Student: The target is a lipoyl-binding domain-containing protein from Chloroflexota: MSGIKSAKTYHFPDDRHYDGERHMWAKRETAVSPVTIGIDTLGLEALGELAYISLQAVGIFVKRGESIGVLKAAKMTGDVIAPVSGILLSRNEPIMRNPGIVDDDPYDQGWLVTIEPHDWETEAAALVYGDALAAWIETEIERYRDKVKARLLHHAARPSLARSARHRQLYDGNPKRGKPFCQ

The starting design is a 63-residue minibinder: QEILAAFRQLQRELMEIAFRYKYRNKRGGDDKKARRQLAKLLKKFLKTRKKYIRLYRRSQAAQ

Backbone model:
Amino acid sequence: MSGIKSAKTYHFPDDRHYDGERHMWAKRETAVSPVTIGIDTLGLEALGELAYISLQAVGIFVKRGESIGVLKAAKMTGDVIAPVSGILLSRNEPIMRNPGIVDDDPYDQGWLVTIEPHDWETEAAALVYGDALAAWIETEIERYRDKVKARLLHHAARPSLARSARHRQLYDGNPKRGKPFCQ
Amino acid sequence: QEILAAFRQLQRELMEIAFRYKYRNKRGGDDKKARRQLAKLLKKFLKTRKKYIRLYRRSQAAQ
């Protein structure tokens, strides 16, 4: 069956830029719009189910690479790292009461913050967009699958336990989160 | 377009103030006063930005 519905198909809208290492997306509608920031589907897969999101205050200036918040998920706790520099203009207040919104709809209702960009033209050039997107997606999916395979091999070599439950947990609980998402 | 240029000038002014606020936590000065100044300026920026975005969109739609 050749379908997008395979268990390992990940959706990446082509109407936005992506932080190639941290799996954050940055969407800007027009040259005068703020930049909307969120987590892409592979970043969320790596985190597992979100339980807690705390975002920085409106009005602060953040540099690209600095934290705009912290989140706690089933597999890890981590910082949300700004993909572009600027002033935090707004936060998606509902997701802090219900982080599941981000899991259910990461690209529309599950946005995190908007930023008034300091230098969009320069910083967006460092993000993945347009023609580069397809190749990057394939590379990142393959890299993620390799991480999952390596973790399963290490898990299987450890204690002898009920493997099906542990196996599902490993798929849900994704490996260490310090690198591809937030770090 | 002239609307975009005016918006970018306002953006630059706000960024300058925001930079000052971010990098002054090492002063022994009045953080409360600086915070109030930034909050006031941010409110003005957001109001003005909304106005410029509406004018920008009307300009594009009139094309």

Where do they meet?

Tutor: Two binder helices lie against target strand residues F61, I87, L89 and E116 and the loop around target V32. All structures and binding effects here are computed predictions, not experimental measurements.

Student: The first step is Y23->D, replacing a helix 1 tyrosine that only grazes target K63. What happens?

Tutor: Predicted affinity is essentially unchanged, so the starting design remains the current lead. Binder D23 finds no lasting partner, and there is probably little contact to lose.

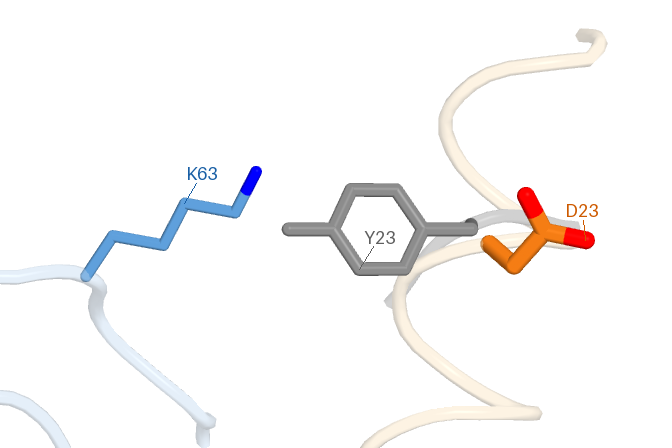
Y23->D is shown near target K63, with the old side chain gray, the new one orange and target residues blue. These views use one predicted model apiece and draw its polar contacts as dashes; the text goes by what most predictions agree on, which may be fewer bonds.

Student: What about F7->K + A18->L + L46->F? The original residues rest on target V32, rest on target I87 and brush target L89, respectively.

Tutor: The combination is computed to be unfavorable and is dropped. It yields no reliable pose, so contacts cannot explain the result, and no single substitution can be blamed.

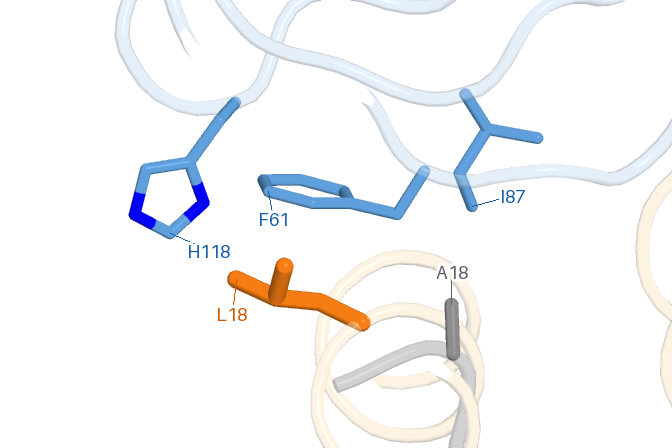
A18->L is overlaid on the earlier design's pose beside target F61, I87 and H118.

Student: In helix 1, binder Q11 hydrogen-bonds to target E116 and the backbone of target P117. How does Q11->K fare?

Tutor: Predicted affinity rises, making this the current lead. The lysine keeps the backbone bond and forms a salt bridge with target E116, which probably outweighs repulsion from nearby target R28.

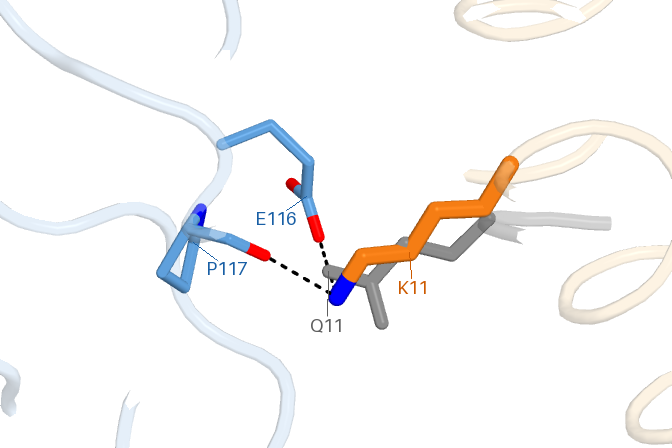
Q11->K is shown with target E116 and P117.

Student: In helix 2, binder R49 pairs with target E116, touches target P34 and hydrogen-bonds to the backbone of target V32. What does R49->P do?

Tutor: It is expected to reduce affinity and is not kept. Proline holds none of those contacts and, lacking a backbone NH, may also disturb the helix.

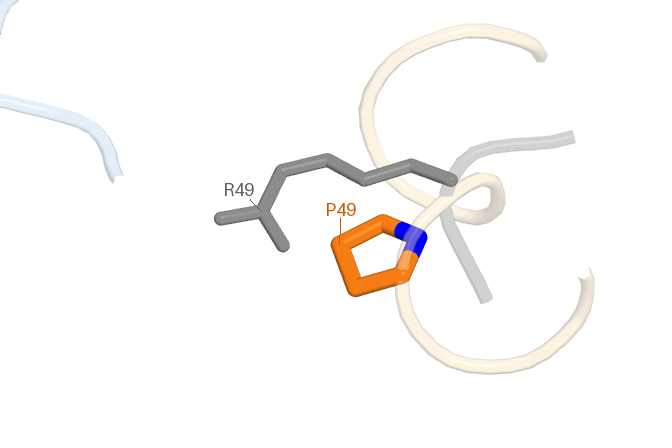
R49->P is shown with the old binder overlaid on the new pose and no target residue close enough to draw.

Student: And K11->Q + Y23->L + L38->E? The lysine pairs with target E116, the tyrosine now lies against target K63 and hydrogen-bonds to target E66, and the leucine skims target G59.

Tutor: Predicted affinity falls sharply, so the current lead stands. No dependable pose emerges. Giving up the lysine's salt bridge plausibly contributes, but this step cannot separate the three effects.

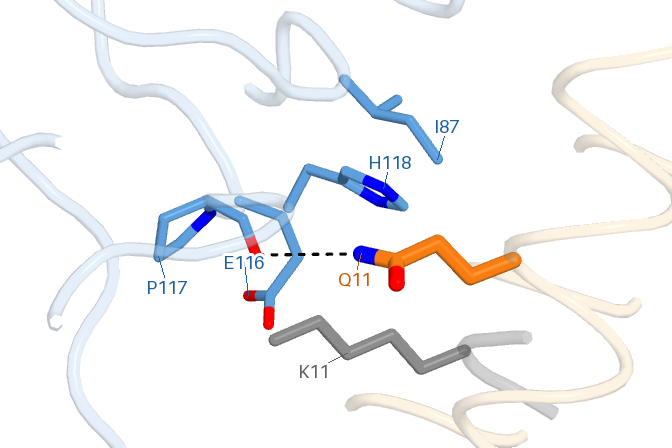
K11->Q is shown with target I87, E116, P117 and H118.

Student: Binder I53, in helix 2, only just reaches target V32. What comes of I53->Y?

Tutor: The two designs are about level by the score, and isoleucine stays. The ring settles against target V32, but binder R49 loses its bond to that residue's backbone, perhaps cancelling the gain.

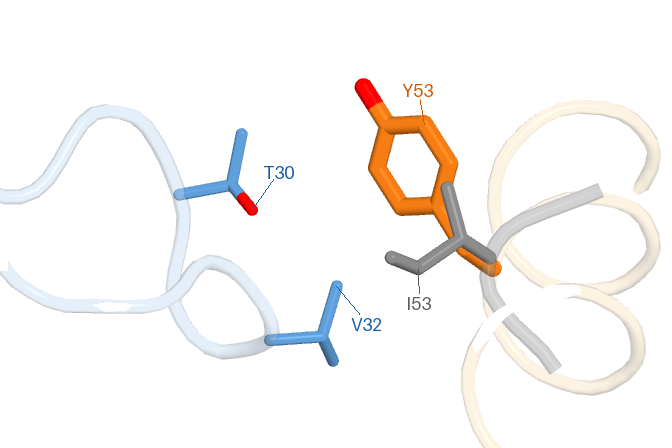
I53->Y is shown with target T30 and V32.

Student: Consider A18->V + Y23->E + L38->I. The alanine lightly touches target G59, F61 and I87, the tyrosine contacts target K63 and E66, and the leucine grazes target G59.

Tutor: Predicted affinity hardly moves, and none is kept. The valine nestles against target I60, F61 and I87, the glutamate loses the bond to target E66, and the isoleucine still grazes target G59. Gains and losses may balance.

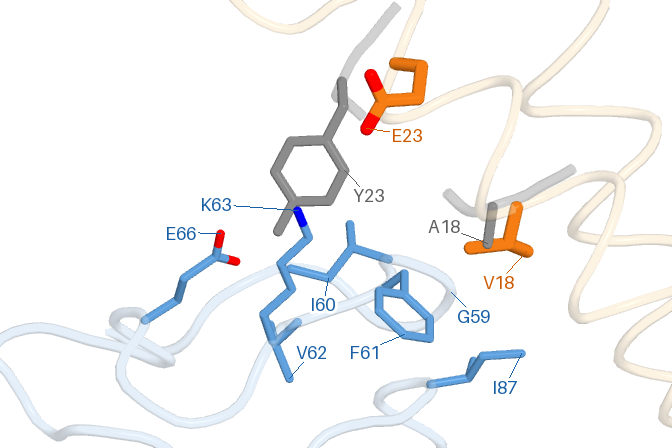
A18->V + Y23->E is shown with target residues including F61, K63, E66 and I87.

Student: Binder L14, in helix 1, sits against target I87. What about L14->F?

Tutor: It is far superior by the score and becomes the current lead. The phenylalanine has no persistent target contact, so its own contacts do not explain this. Binder L4, F7 and R8 gain packing against target A31, V32 and E121, respectively, suggesting that the helix seats differently.

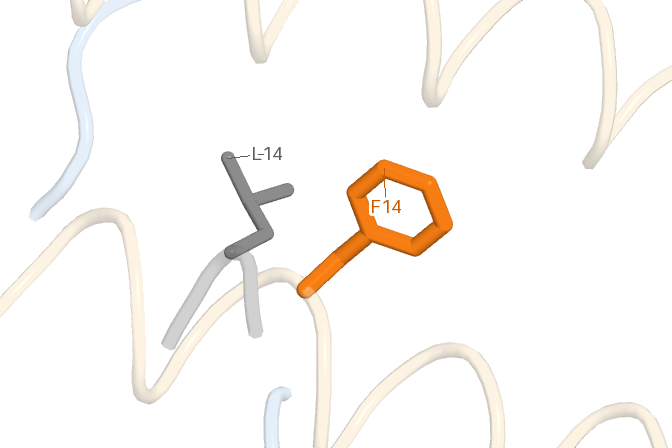
L14->F is shown with the old binder overlaid on the new pose and no target residue within drawing range.

Student: From helix 2, binder L42 reaches target G59, F61 and I87. How does L42->V turn out?

Tutor: It is computed to be strongly unfavorable and is set aside. Valine retains only target I87, and binder R12 loses target H118 and D119. In this pose, the shorter side chain probably leaves a gap.

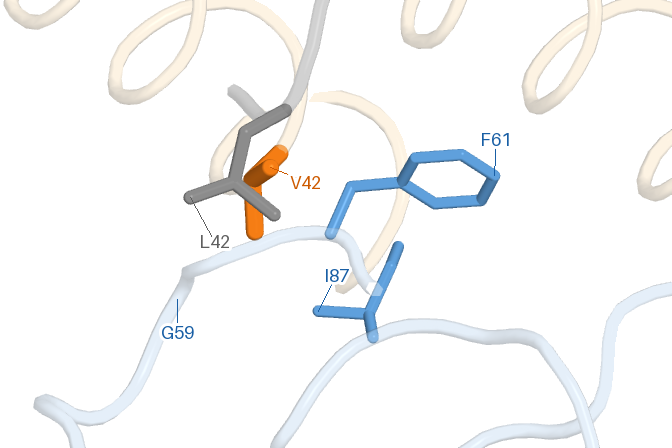
L42->V is shown with target G59, F61 and I87.

Student: Binder K22 leans on target F61, hydrogen-bonds to its backbone and forms a salt bridge with target E66. What follows from K22->H?

Tutor: Predicted affinity falls steeply, so lysine stays. Histidine preserves both interactions with target F61 but loses the salt bridge, probably because it is shorter and mostly uncharged. Binder R8 and R12 also lose packing.

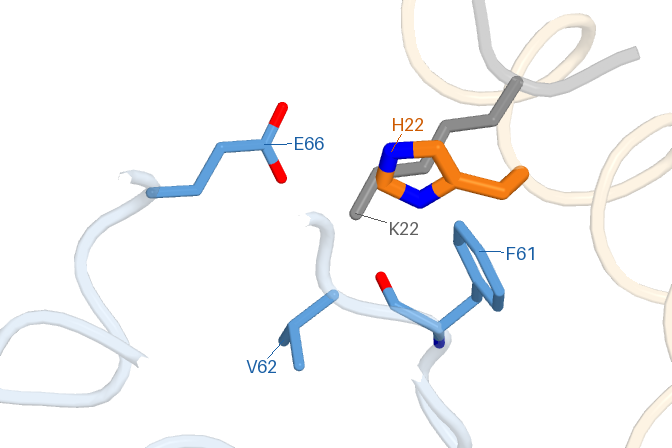
K22->H is shown with target F61, V62 and E66.

Student: What of L46->I, where the helix 2 leucine makes glancing contact with target L89?

Tutor: It is far inferior by the score and is discarded. Isoleucine touches target L89 just as lightly, so the local contact offers no explanation. Its branching near the backbone might alter helix packing: binder F7, R8 and R12 lose contacts while binder F14, R49 and I53 gain some.

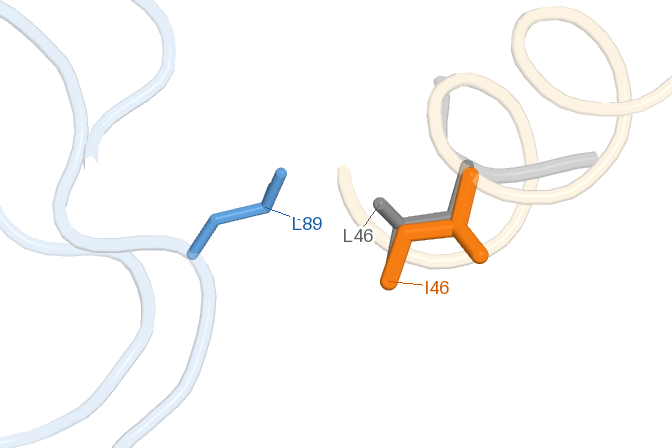
L46->I is shown near target L89, with the old binder overlaid on the new pose.

Student: Binder M15 fits among target F61, G86, I87, E116, P117 and H118. What does M15->N do?

Tutor: It is expected to reduce affinity greatly, and the current lead holds. Asparagine still touches target F61 and I87 and hydrogen-bonds to target H118, but the pose shifts and binder L4, F7 and R8 lose packing. This patch seems to prefer a larger, nonpolar side chain.

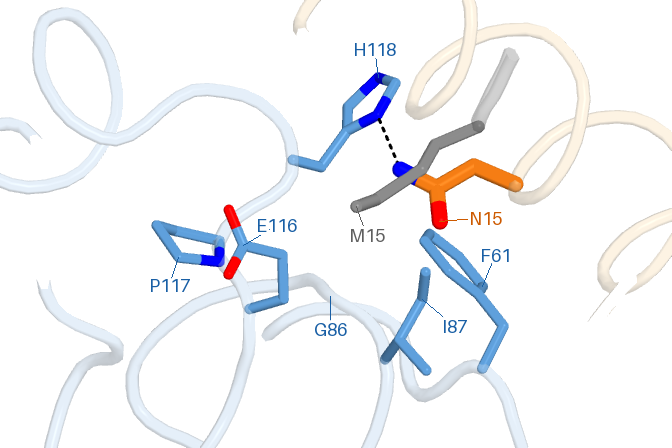
M15->N is shown with target F61, G86, I87, E116, P117 and H118.

Student: Take F7->I + F19->D + F45->L. Binder F7 contacts target V32; binder F19 covers target F61, V62, K63, S85 and H118; and binder F45 meets target I87 and E116.

Tutor: The set is computed to be highly unfavorable and is dropped. Its pose is too uncertain to interpret. Removing three rings and putting a charge beside target F61 may cost nonpolar packing, though each substitution's share is unknown.

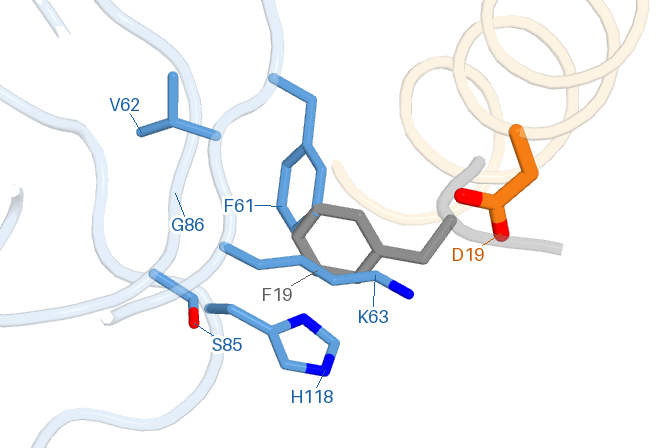
F19->D is shown with target residues including F61, K63 and H118.

Student: And M15->F + L42->V + R49->Q? The methionine fills the patch between target F61 and H118, the leucine touches target G59, F61 and I87, and the arginine pairs with target E116.

Tutor: Together they are expected to enhance affinity, and all three enter the current lead. The pose shifts. Binder F15 covers most of the methionine's patch, and binder V42 moves to target V58 and L89. Binder Q49 touches target P34 and hydrogen-bonds to target E116 and the backbone of target V32. Binder F14 now reaches target I87, L89 and E116. Since L42->V alone is far inferior by the score, the new pose probably accommodates valine, but no substitution earns individual credit.

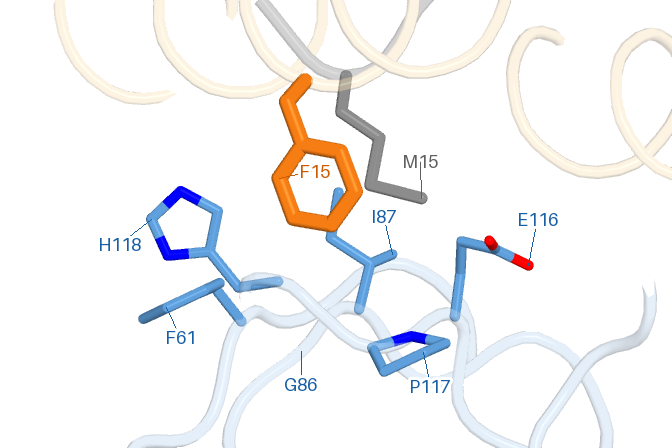
M15->F is shown with target F61, G86, I87, E116, P117 and H118, with the old binder overlaid on the new pose.

Student: How about R8->L + A18->V + R24->Q? Binder R8 forms a salt bridge with target E121, binder A18 brushes target I87, and binder R24 has no regular partner.

Tutor: Predicted affinity stays about the same, so the current lead is retained. The valine presses against target I87, perhaps offsetting the lost salt bridge and binder F14's lost contact with target E116. Neither the leucine nor the glutamine engages the target steadily.

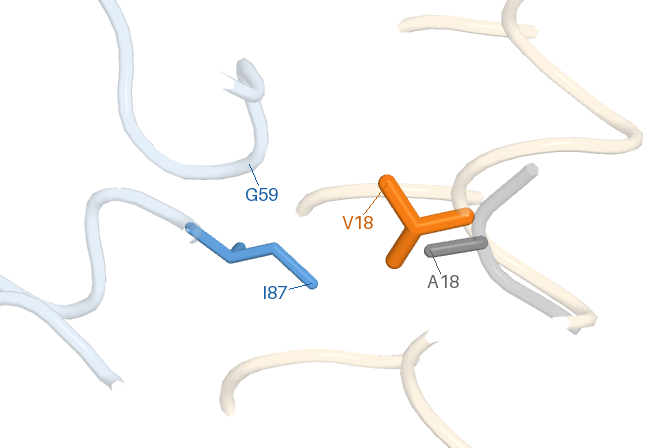
A18->V is shown with target G59 and I87.

Student: Which design is best overall?

Tutor: The one carrying Q11->K + L14->F + M15->F + L42->V + R49->Q. It is far superior to the start by the score, and its interface is confidently predicted. Its sequence is: QEILAAFRQLKREFFEIAFRYKYRNKRGGDDKKARRQLAKLVKKFLKTQKKYIRLYRRSQAAQ

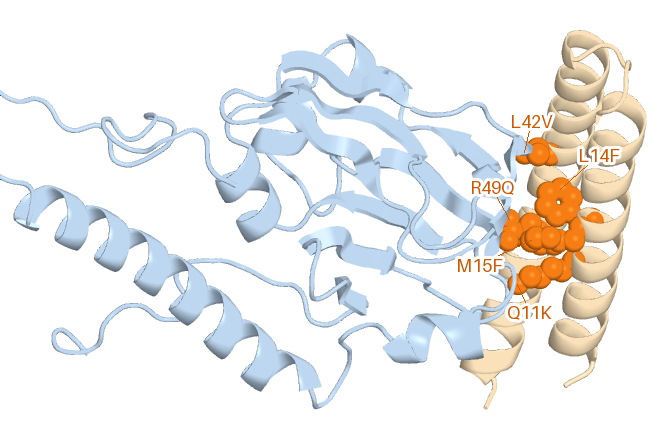
The final complex shows the target in pale blue and the binder in pale orange, with side chains that differ from the start as orange spheres.

Student: What does this target want from a binder?

Tutor: The predictions favor large nonpolar side chains over target F61, I87 and L89, supplied by binder F14, F15, F19 and F45. They favor polar partners for target E116: lysine at binder position 11 and a hydrogen-bond donor at 49. Binder F7, I53 and Y56 cover the loop at target V32, while binder positions 18, 23 and 53 tolerate some change.

On the binder, the predictions disfavor asparagine at 15, proline at 49, histidine at 22 and isoleucine at 46, at least in the backgrounds tried. Valine at 42 is favored only alongside the changes at 15 and 49, so a side chain there needs judging together with its neighbors and the pose.